Biochemist: A tyrosine sits amid the strands of this site, with acidic residues nearby. The target is a bacterial protein encoded in hypervariable junctions of pilus gene clusters, and the binder is an antibody Fv.

Target: MKDVMIYKEYIGSVHYNTEDEIFYGKIEGINDSISYEGSSVSELKSAFEEAVEDYLELCNLNGKEPEKMYKGSFNVRITPELHKQAAQRALIAGKSLNQYVEEAIEKYSAKEQK

Starting Fv: VH: QVQLQESGPGLVKPSETLSLTCTVSGGSISSIFSYWGWIRQPPGKGLEWIGSISLSWETNYNPSLKSRVTISVDTSKNQFSLKMNSMTAADTAVYYCAREERERRKKRAYRHYGYFGYWGQGTLVTVSS VL: QSALTQPPSVSGAPGQRVAISCTGSSANTGLLYGIHWYQQLPRTAPKLLIYGNGNRPSGVPDRFSGSQSGTSASLVITGLQPEDEADYFCQSLDLSNNVTVFGTGTKVTVL

Predicted complex (target, then binder):
């Protein structure tokens, strides 16, 4: 598990630099290079949120569509047995493998919220 | 304030490896606020970015040169270096080291503009038999 | 790959206004953000003149200004001086591949 911050569906990394004695990070999953720093957890979190707001404002002012971190497509590697089970169960249910996996993720994620 | 100085050979034979060093004074190579870059300029021609390195972030290379370029840092000497393999006559150029800057956007938020605020004086490297 | 095109040369008399364009060869979603400008006097290293389109570092005269309009950026020199005779380069970060790109360069001649 990695330490990250989340704001308006953007993920920000968390790091510490010992020479400068400062926390720092960047907005992950976008091509723009946007970073932030703070000398406390509170400052770092505020800096991250301000960086996201600034990014959205700059996109709007320049007519650029804000990049989205998640496009709904990703690669996984699972055991051959799990792959077989998912494919067979999707077929029996009359669903594509994608639909089956999406529902499985949704159900698992709902279980973890509590 | 921040000063950069290139050092290394002025003459390299074809197919050999170029090795240049940039010595930094008036600033720390290890700071999260700066990248350190190499740029070259063939005589009478334009500027070409070679690559940039930061200890806290990532190293980026010009894709056209990446297969034969390595940039490294020696924190104990406050220096960064360029190695470029398989030199040819086309690699004859003035080589500059420079500090790449980040722009403050908010109190503690930055956008990487990738501009070079401080340059060394440059060193001519000639590739000749 | 991406390239930034500049006119090879521009000229003007002292006191005149000259403008140097900087245009990306890839005009799609690769809008050029944060165009930077450098002045290179003969036999010297480039010197940062403008960063982030319109920001002027300390010590750069206010007769130098930069702007972006659409897919082009522009460096404007007003009140042209003899010491402004130099080569000028634009530069940007191509965000599609994190590549720093310099413009082709413009020689400014003071008549």
């Amino acid at each position: 598990m990695k330490d990250v911050m989340i704001y308006k569906e953007y993920i920000g990394s968390v790091h510490y630099n010992t020479e400068d004695e400062i926390f720092y990070g960047k907005i992950e999953g976008i091509n723009d290079s946007i970073s932030y720093e703070g000398s406390s957890v509170s400052e770092l979190k505020s800096a991250f949120e301000e960086a996201v707001e600034d990014y959205l404002e700059l996109c709007n002012l320049n007519g650029k569509e804000p990049e989205k971190m998640y496009k709904g497509s990703f690669n996984v590697r699972i055991t051959p047995e799990l792959h077989k089970q998912a494919a067979q169960r999707a077929l029996i249910a009359g669903k594509s493998l994608n639909q089956y996996v999406e529902e499985a993720i949704e159900k698992y994620s709902a279980k973890e919220q509590k | 304030q921040v000063q950069l100085q290139e050092s290394g050979p002025g003459l390299v034979k074809p197919s050999e490896t170029l090795s240049l060093t940039c010595t930094v004074s008036g600033g720390s190579i290890s700071s999260i606020f700066s990248y350190w870059g190499w740029i070259r300029q063939p005589p009478g021609k334009g500027l070409e970015w070679i690559g940039s390195i930061s200890l806290s972030w990532e190293t980026n290379y010009n894709p056209s040169l990446k297969s034969r370029v390595t940039i490294s840092v020696d924190t104990s000497k406050n220096q960064f270096s360029l190695k470029m393999n398989s030199m040819t006559a086309a690699d004859t150029a003035v080589y500059y080291c420079a500090r790449e800057e980040r722009e403050r956007r908010k109190k503690r938020a930055y956008r990487h503009y990738g501009y070079f605020g401080y340059w060394g004086q440059g060193t001519l490297v000639t590739v000749s038999s | 790959q991406s390239a930034l095109t500049q006119p090879p040369s521009v000229s003007g008399a002292p006191g005149q206004r000259v403008a140097i364009s900087c245009t990306g060869s890839s005009a799609n979603t690769g809008l050029l953000y944060g165009i930077h400008w450098y002045q290179q006097l003969p036999r010297t290293a480039p010197k940062l003149l403008i960063y982030g389109n319109g920001n002027r570092p300390s010590g750069v005269p206010d007769r130098f200004s930069g702007s972006q309009s659409g897919t082009s950026a522009s460096l404007v020199i007003t009140g042209l001086q003899p010491e402004d005779e130099a080569d000028y380069f634009c530069q940007s970060l191509d965000l599609s591949n994190n590549v720093t790109v310099f413009g082709t360069g413009t020689k400014v001649t003071v008549l």

Structural biologist: All structures and binding effects here are computed and await experimental testing. Numbering is sequential along each chain; H: and L: mark heavy and light chains, and target residues have no prefix.

Biochemist: Take H:Ser30 to Tyr with H:Ser56 to Phe. The former grazes Asn17 and Glu19; the latter rests on Tyr24.

Structural biologist: The candidate ranks about level. The rings lie against Glu19, Asn17 and Tyr24, but neighboring hydrogen bonds to Glu19 and Asp20 disappear, perhaps cancelling any gain.

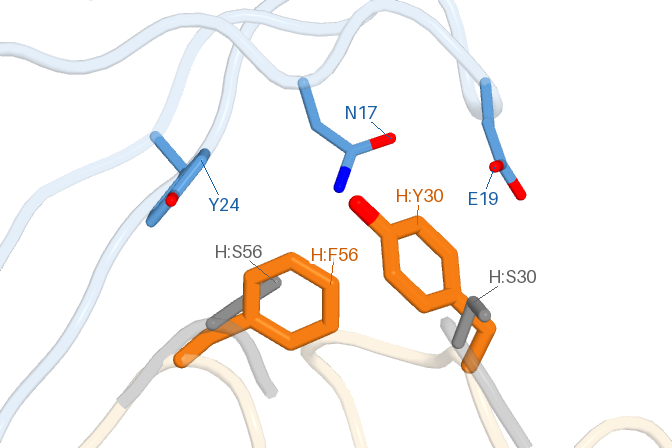
H:Ser30 to Tyr and H:Ser56 to Phe near Asn17, Glu19 and Tyr24, with old side chains gray, new ones orange and target residues blue. Dashes in these pictures mark polar contacts in a single prediction; a bond that most other predictions lack is treated as absent in the text.

Biochemist: What about H:Glu103 to Gln with H:His112 to Tyr? Only the histidine has steady contact, pairing backbones with Ser33.

Structural biologist: It ranks worse. No reliable pose emerges, so the cause is unclear.

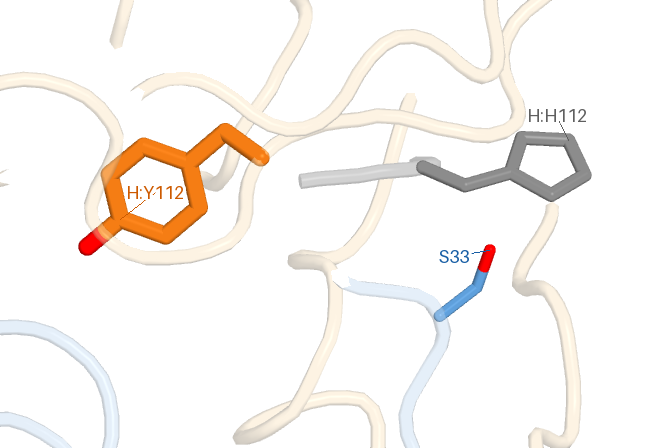
H:His112 to Tyr by Ser33, overlaid on the parent's pose.

Biochemist: And L:Gly30 to Asn, where CDR-L1 makes no steady contact?

Structural biologist: Predicted affinity increases, making this the parent sequence. The asparagine only brushes Asp32, but L:Leu32 gains Lys64 and L:Tyr33 hydrogen-bonds to Ser33's backbone. Replacing flexible glycine may settle the loop.

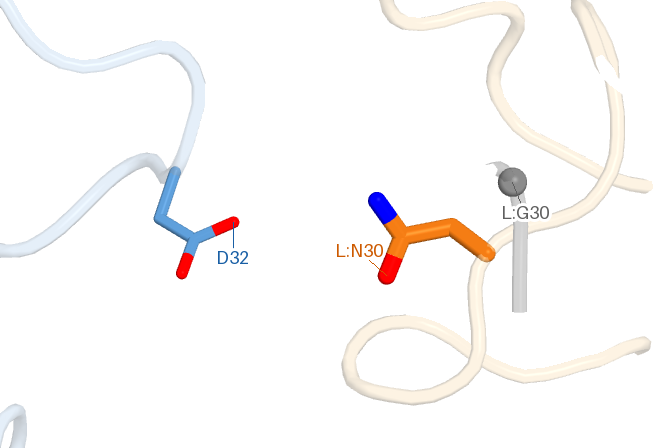
L:Gly30 to Asn beside Asp32.

Biochemist: How about H:Trp57 to Gly with L:Leu93 to Tyr? The tryptophan covers Lys26 and Ser35; the leucine has no steady partner.

Structural biologist: This ranks far worse, with no dependable pose. Losing the broad ring could be responsible, though the mutations aren't separated.

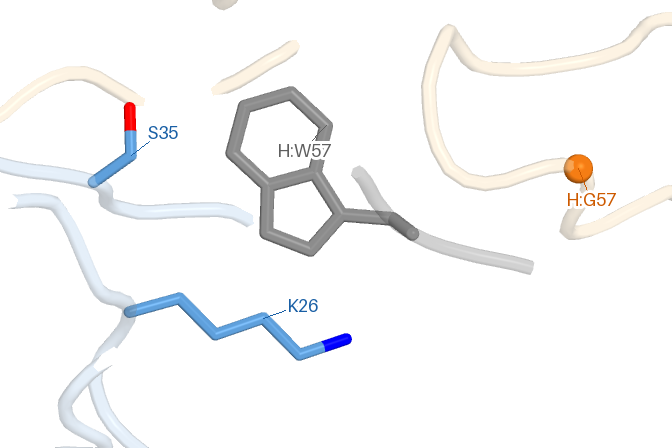
H:Trp57 to Gly near Lys26 and Ser35, overlaid on the parent's pose.

Biochemist: H:Ser30 now hydrogen-bonds to Glu19. What does H:Ser30 to Phe do?

Structural biologist: The modelled interaction gets weaker. The ring leans on Glu19 but cannot donate the hydrogen bond that suits a carboxylate.

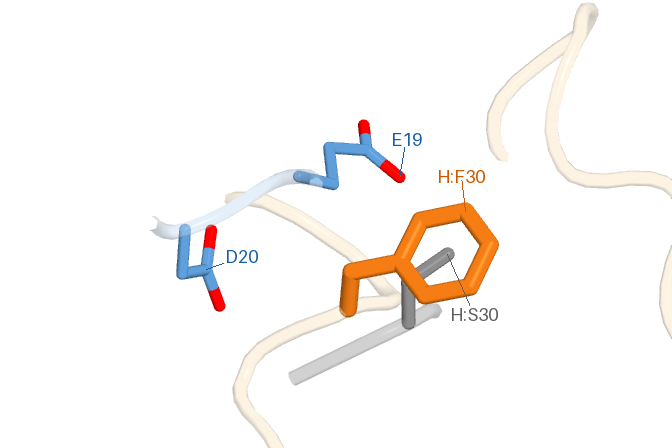
H:Ser30 to Phe near Glu19 and Asp20.

Biochemist: Consider H:Trp57 to Phe with H:Arg108 to Lys. The ring covers Lys26 and Ser35; the arginine pairs backbones with Glu37 and salt-bridges Glu43.

Structural biologist: The pair is inferior by the score. Phenylalanine keeps those contacts and adds Tyr24. Lysine retains the backbone bond but loses the salt bridge, possibly through its shorter reach.

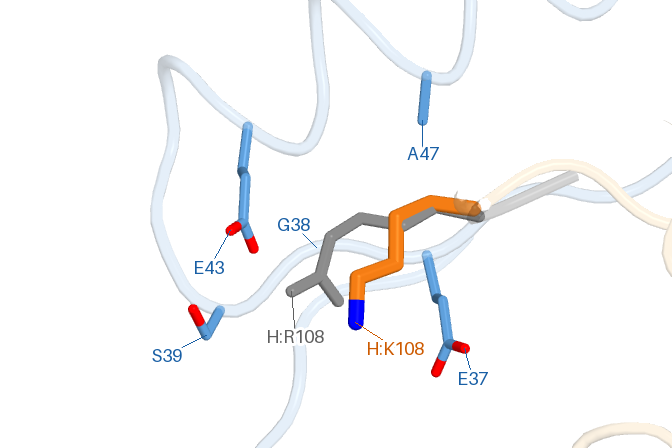
H:Arg108 to Lys near Glu37, Glu43 and Ala47.

Biochemist: What of H:Arg105 to Ile with L:Tyr33 to Asp? The arginine salt-bridges Asp54 and touches Leu58; the tyrosine meets Asp32 and Ser33's backbone.

Structural biologist: Together they are predicted to weaken binding. Isoleucine scarcely reaches the helix, and the aspartate loses steady contact, perhaps repelled by Asp32.

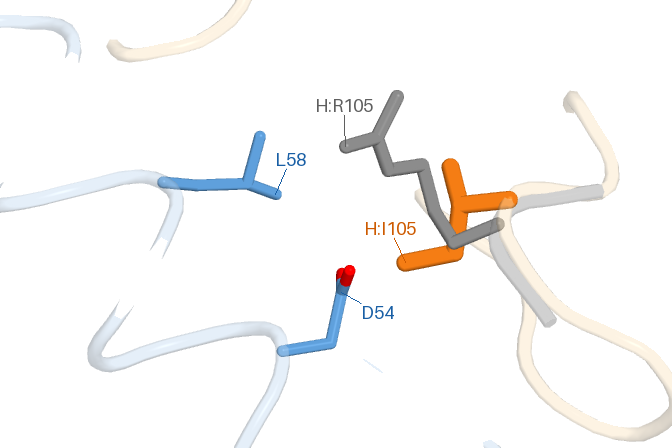
H:Arg105 to Ile near Asp54 and Leu58.

Biochemist: Take H:Ser30 to Lys with H:Tyr110 to Ser. The serine bonds to Glu19; the tyrosine pairs backbones with Ser35 and hydrogen-bonds to Glu37.

Structural biologist: Predicted affinity decreases. Lysine contacts Asn17 and Glu19, but H:Ser110 hardly meets Ser35, and H:Arg108 loses its backbone bond to Glu37. The tyrosine may brace CDR-H3 along this strand.

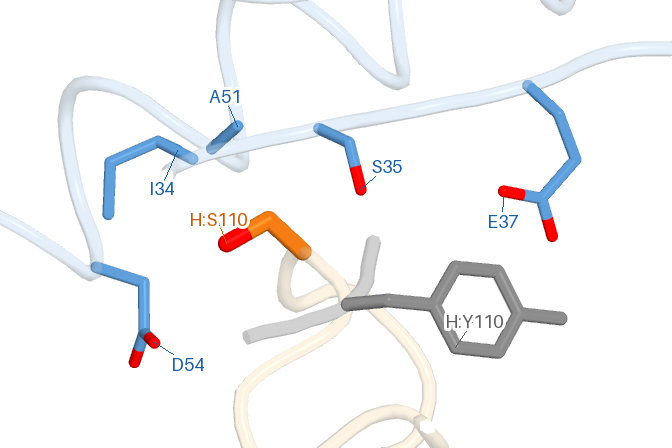
H:Tyr110 to Ser near Ser35 and Glu37.

Biochemist: And H:Arg105 to Leu alone, replacing the arginine against Asp54 and Leu58?

Structural biologist: It ranks worse. Leucine only skims Asp54, and L:Leu32 loses Lys64. A bulky nonpolar group may be a poor neighbor for that acid.

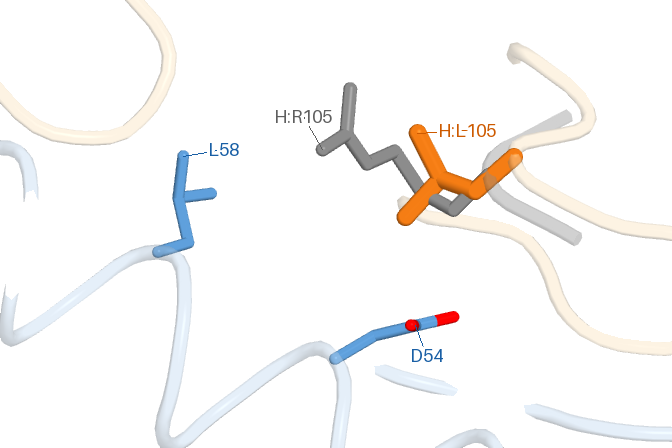
H:Arg105 to Leu near Asp54 and Leu58.

Biochemist: How about H:Lys106 to His with L:Leu32 to Gln? The lysine rests on Asp54, the leucine on Asn62 and Lys64.

Structural biologist: The modelled interaction weakens. Histidine stays on Asp54, while glutamine keeps only Lys64. Reduced positive charge or poorer nonpolar packing could explain it.

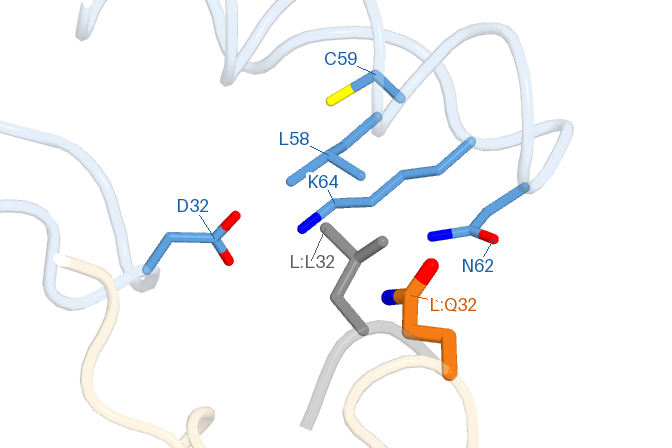
L:Leu32 to Gln near Leu58, Asn62 and Lys64.

Biochemist: Consider H:Ile32 to Leu with H:Arg105 to Gly. The isoleucine touches Asn17 and Tyr24; the arginine still bridges to Asp54.

Structural biologist: This candidate is superior by the score and becomes the parent sequence. Leucine meets Tyr24 and Glu37. Glycine gives up the bridge, but H:Lys106 gains a backbone bond to Asp54 and a salt bridge to Glu57. Glycine may permit a bend that isoleucine and leucine resist, though neither mutation is isolated.

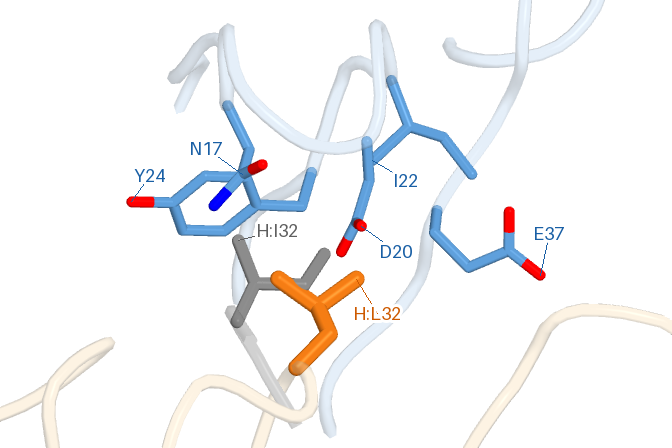
H:Ile32 to Leu near Asn17, Tyr24 and Glu37.

Biochemist: What about H:Phe33 to Tyr with L:Tyr33 to Phe? The phenylalanine spans Tyr24 and Ser35 through Glu37; the tyrosine bonds to Ser33's backbone and touches Leu58.

Structural biologist: The exchange is predicted to strengthen binding, and both mutations enter the parent sequence. H:Tyr33 keeps only Glu37, which gains a salt bridge from H:Arg102. L:Phe33 lies against Asp32, Ser33, Ile34 and Leu58, a partly nonpolar patch that may suit it. Either change could be responsible.

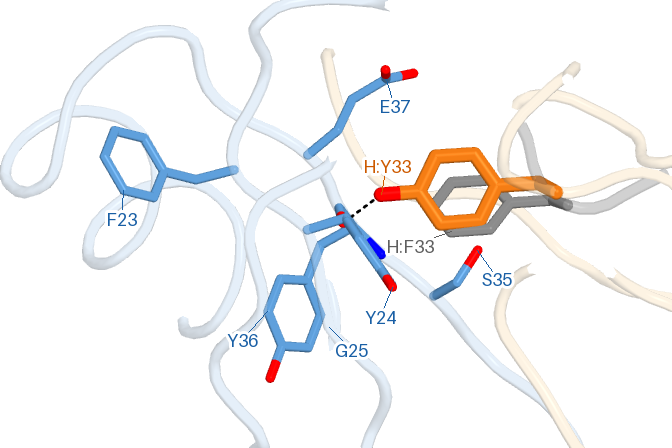
H:Phe33 to Tyr near Tyr24, Ser35 and Glu37.

Biochemist: And H:Ala109 to Val, where CDR-H3 rests on Ala51?

Structural biologist: Predicted affinity is essentially unchanged, so alanine stays. Valine adds Glu50 and Asp54, but the H:Arg102 bridge and H:Lys106 backbone bond vanish, perhaps offsetting that.

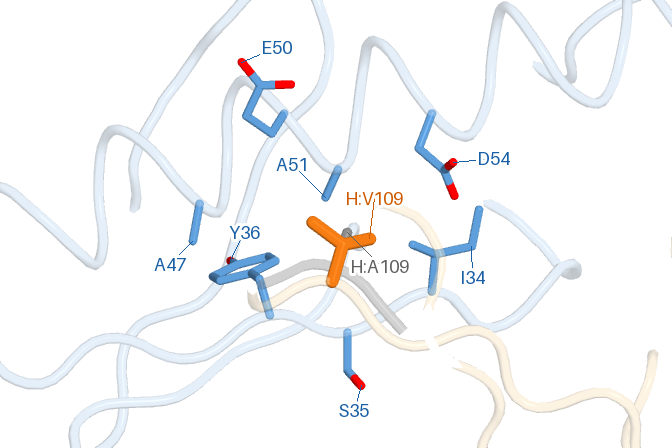
H:Ala109 to Val near Glu50, Ala51 and Asp54.

Biochemist: Take L:Leu32 to Ala with L:Leu95 to Ile. L:Leu32 now nestles among Asp32, Tyr55, Leu58, Cys59, Asn62 and Lys64; L:Leu95 grazes Asn31.

Structural biologist: The modelled interaction gets much weaker. Alanine keeps only Leu58 and a backbone bond to Asn62, while isoleucine remains peripheral. Underfilling that hollow seems the likelier cause.

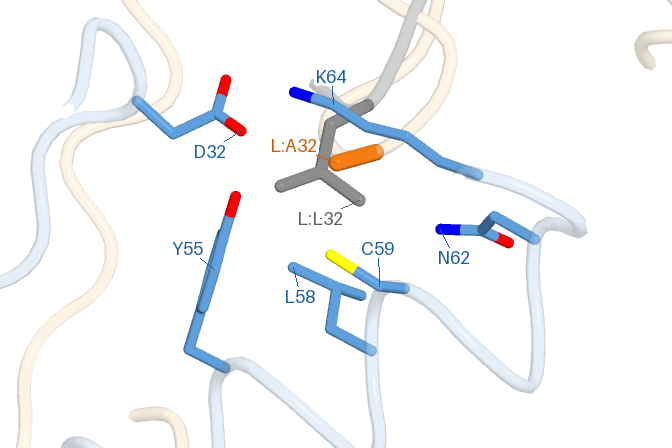
L:Leu32 to Ala near Tyr55, Leu58, Cys59 and Asn62.

Biochemist: What does L:Leu95 to Ser do to that faint contact with Asn31?

Structural biologist: It ranks worse. Serine also just skims Asn31, so local contacts don't explain it, although the H:Arg102 bridge and H:Lys106 backbone bond are lost.

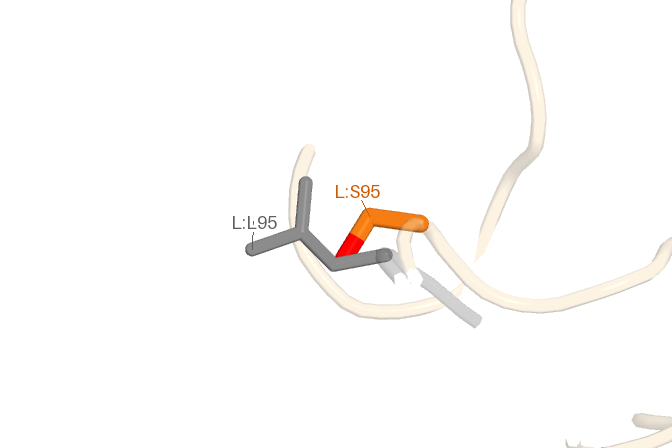
L:Leu95 to Ser, with no target residue close enough to draw.

Biochemist: Which design is best overall?

Structural biologist: The one carrying H:Leu32, H:Tyr33, H:Gly105, L:Asn30 and L:Phe33. It ranks far better than the start, with a confidently predicted interface.

Its sequence: VH: QVQLQESGPGLVKPSETLSLTCTVSGGSISSLYSYWGWIRQPPGKGLEWIGSISLSWETNYNPSLKSRVTISVDTSKNQFSLKMNSMTAADTAVYYCAREERERGKKRAYRHYGYFGYWGQGTLVTVSS VL: QSALTQPPSVSGAPGQRVAISCTGSSANTNLLFGIHWYQQLPRTAPKLLIYGNGNRPSGVPDRFSGSQSGTSASLVITGLQPEDEADYFCQSLDLSNNVTVFGTGTKVTVL

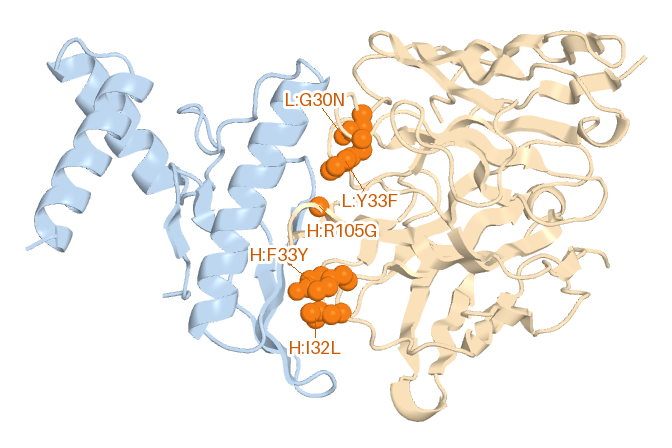
The final complex, with the target pale blue, the binder pale orange and mutated side chains as orange spheres.

Biochemist: What does this target want from a binder?

Structural biologist: The predictions favor CDR-H3 pairing backbones with Ser33, Ser35 and Glu37 through H:His112, H:Tyr110 and H:Arg108. Positive side chains meet the acids: H:Arg102 at Glu37, H:Lys106 at Glu57, H:Arg108 at Glu43 and H:Arg111 at Asp54. H:Trp57 and H:Leu32 cover Tyr24, while nonpolar L:Leu32 and L:Phe33 pack around Leu58. Small polar groups suit the edges, with H:Ser30 bonding to Glu19 and L:Asn30 to Asp32.

They disfavor phenylalanine at H:30, bulky nonpolar residues at H:105 and serine at L:95. Paired mutations also caution, less certainly, against shrinking H:Trp57, H:Tyr110 or L:Leu32, or placing an acid beside Asp32.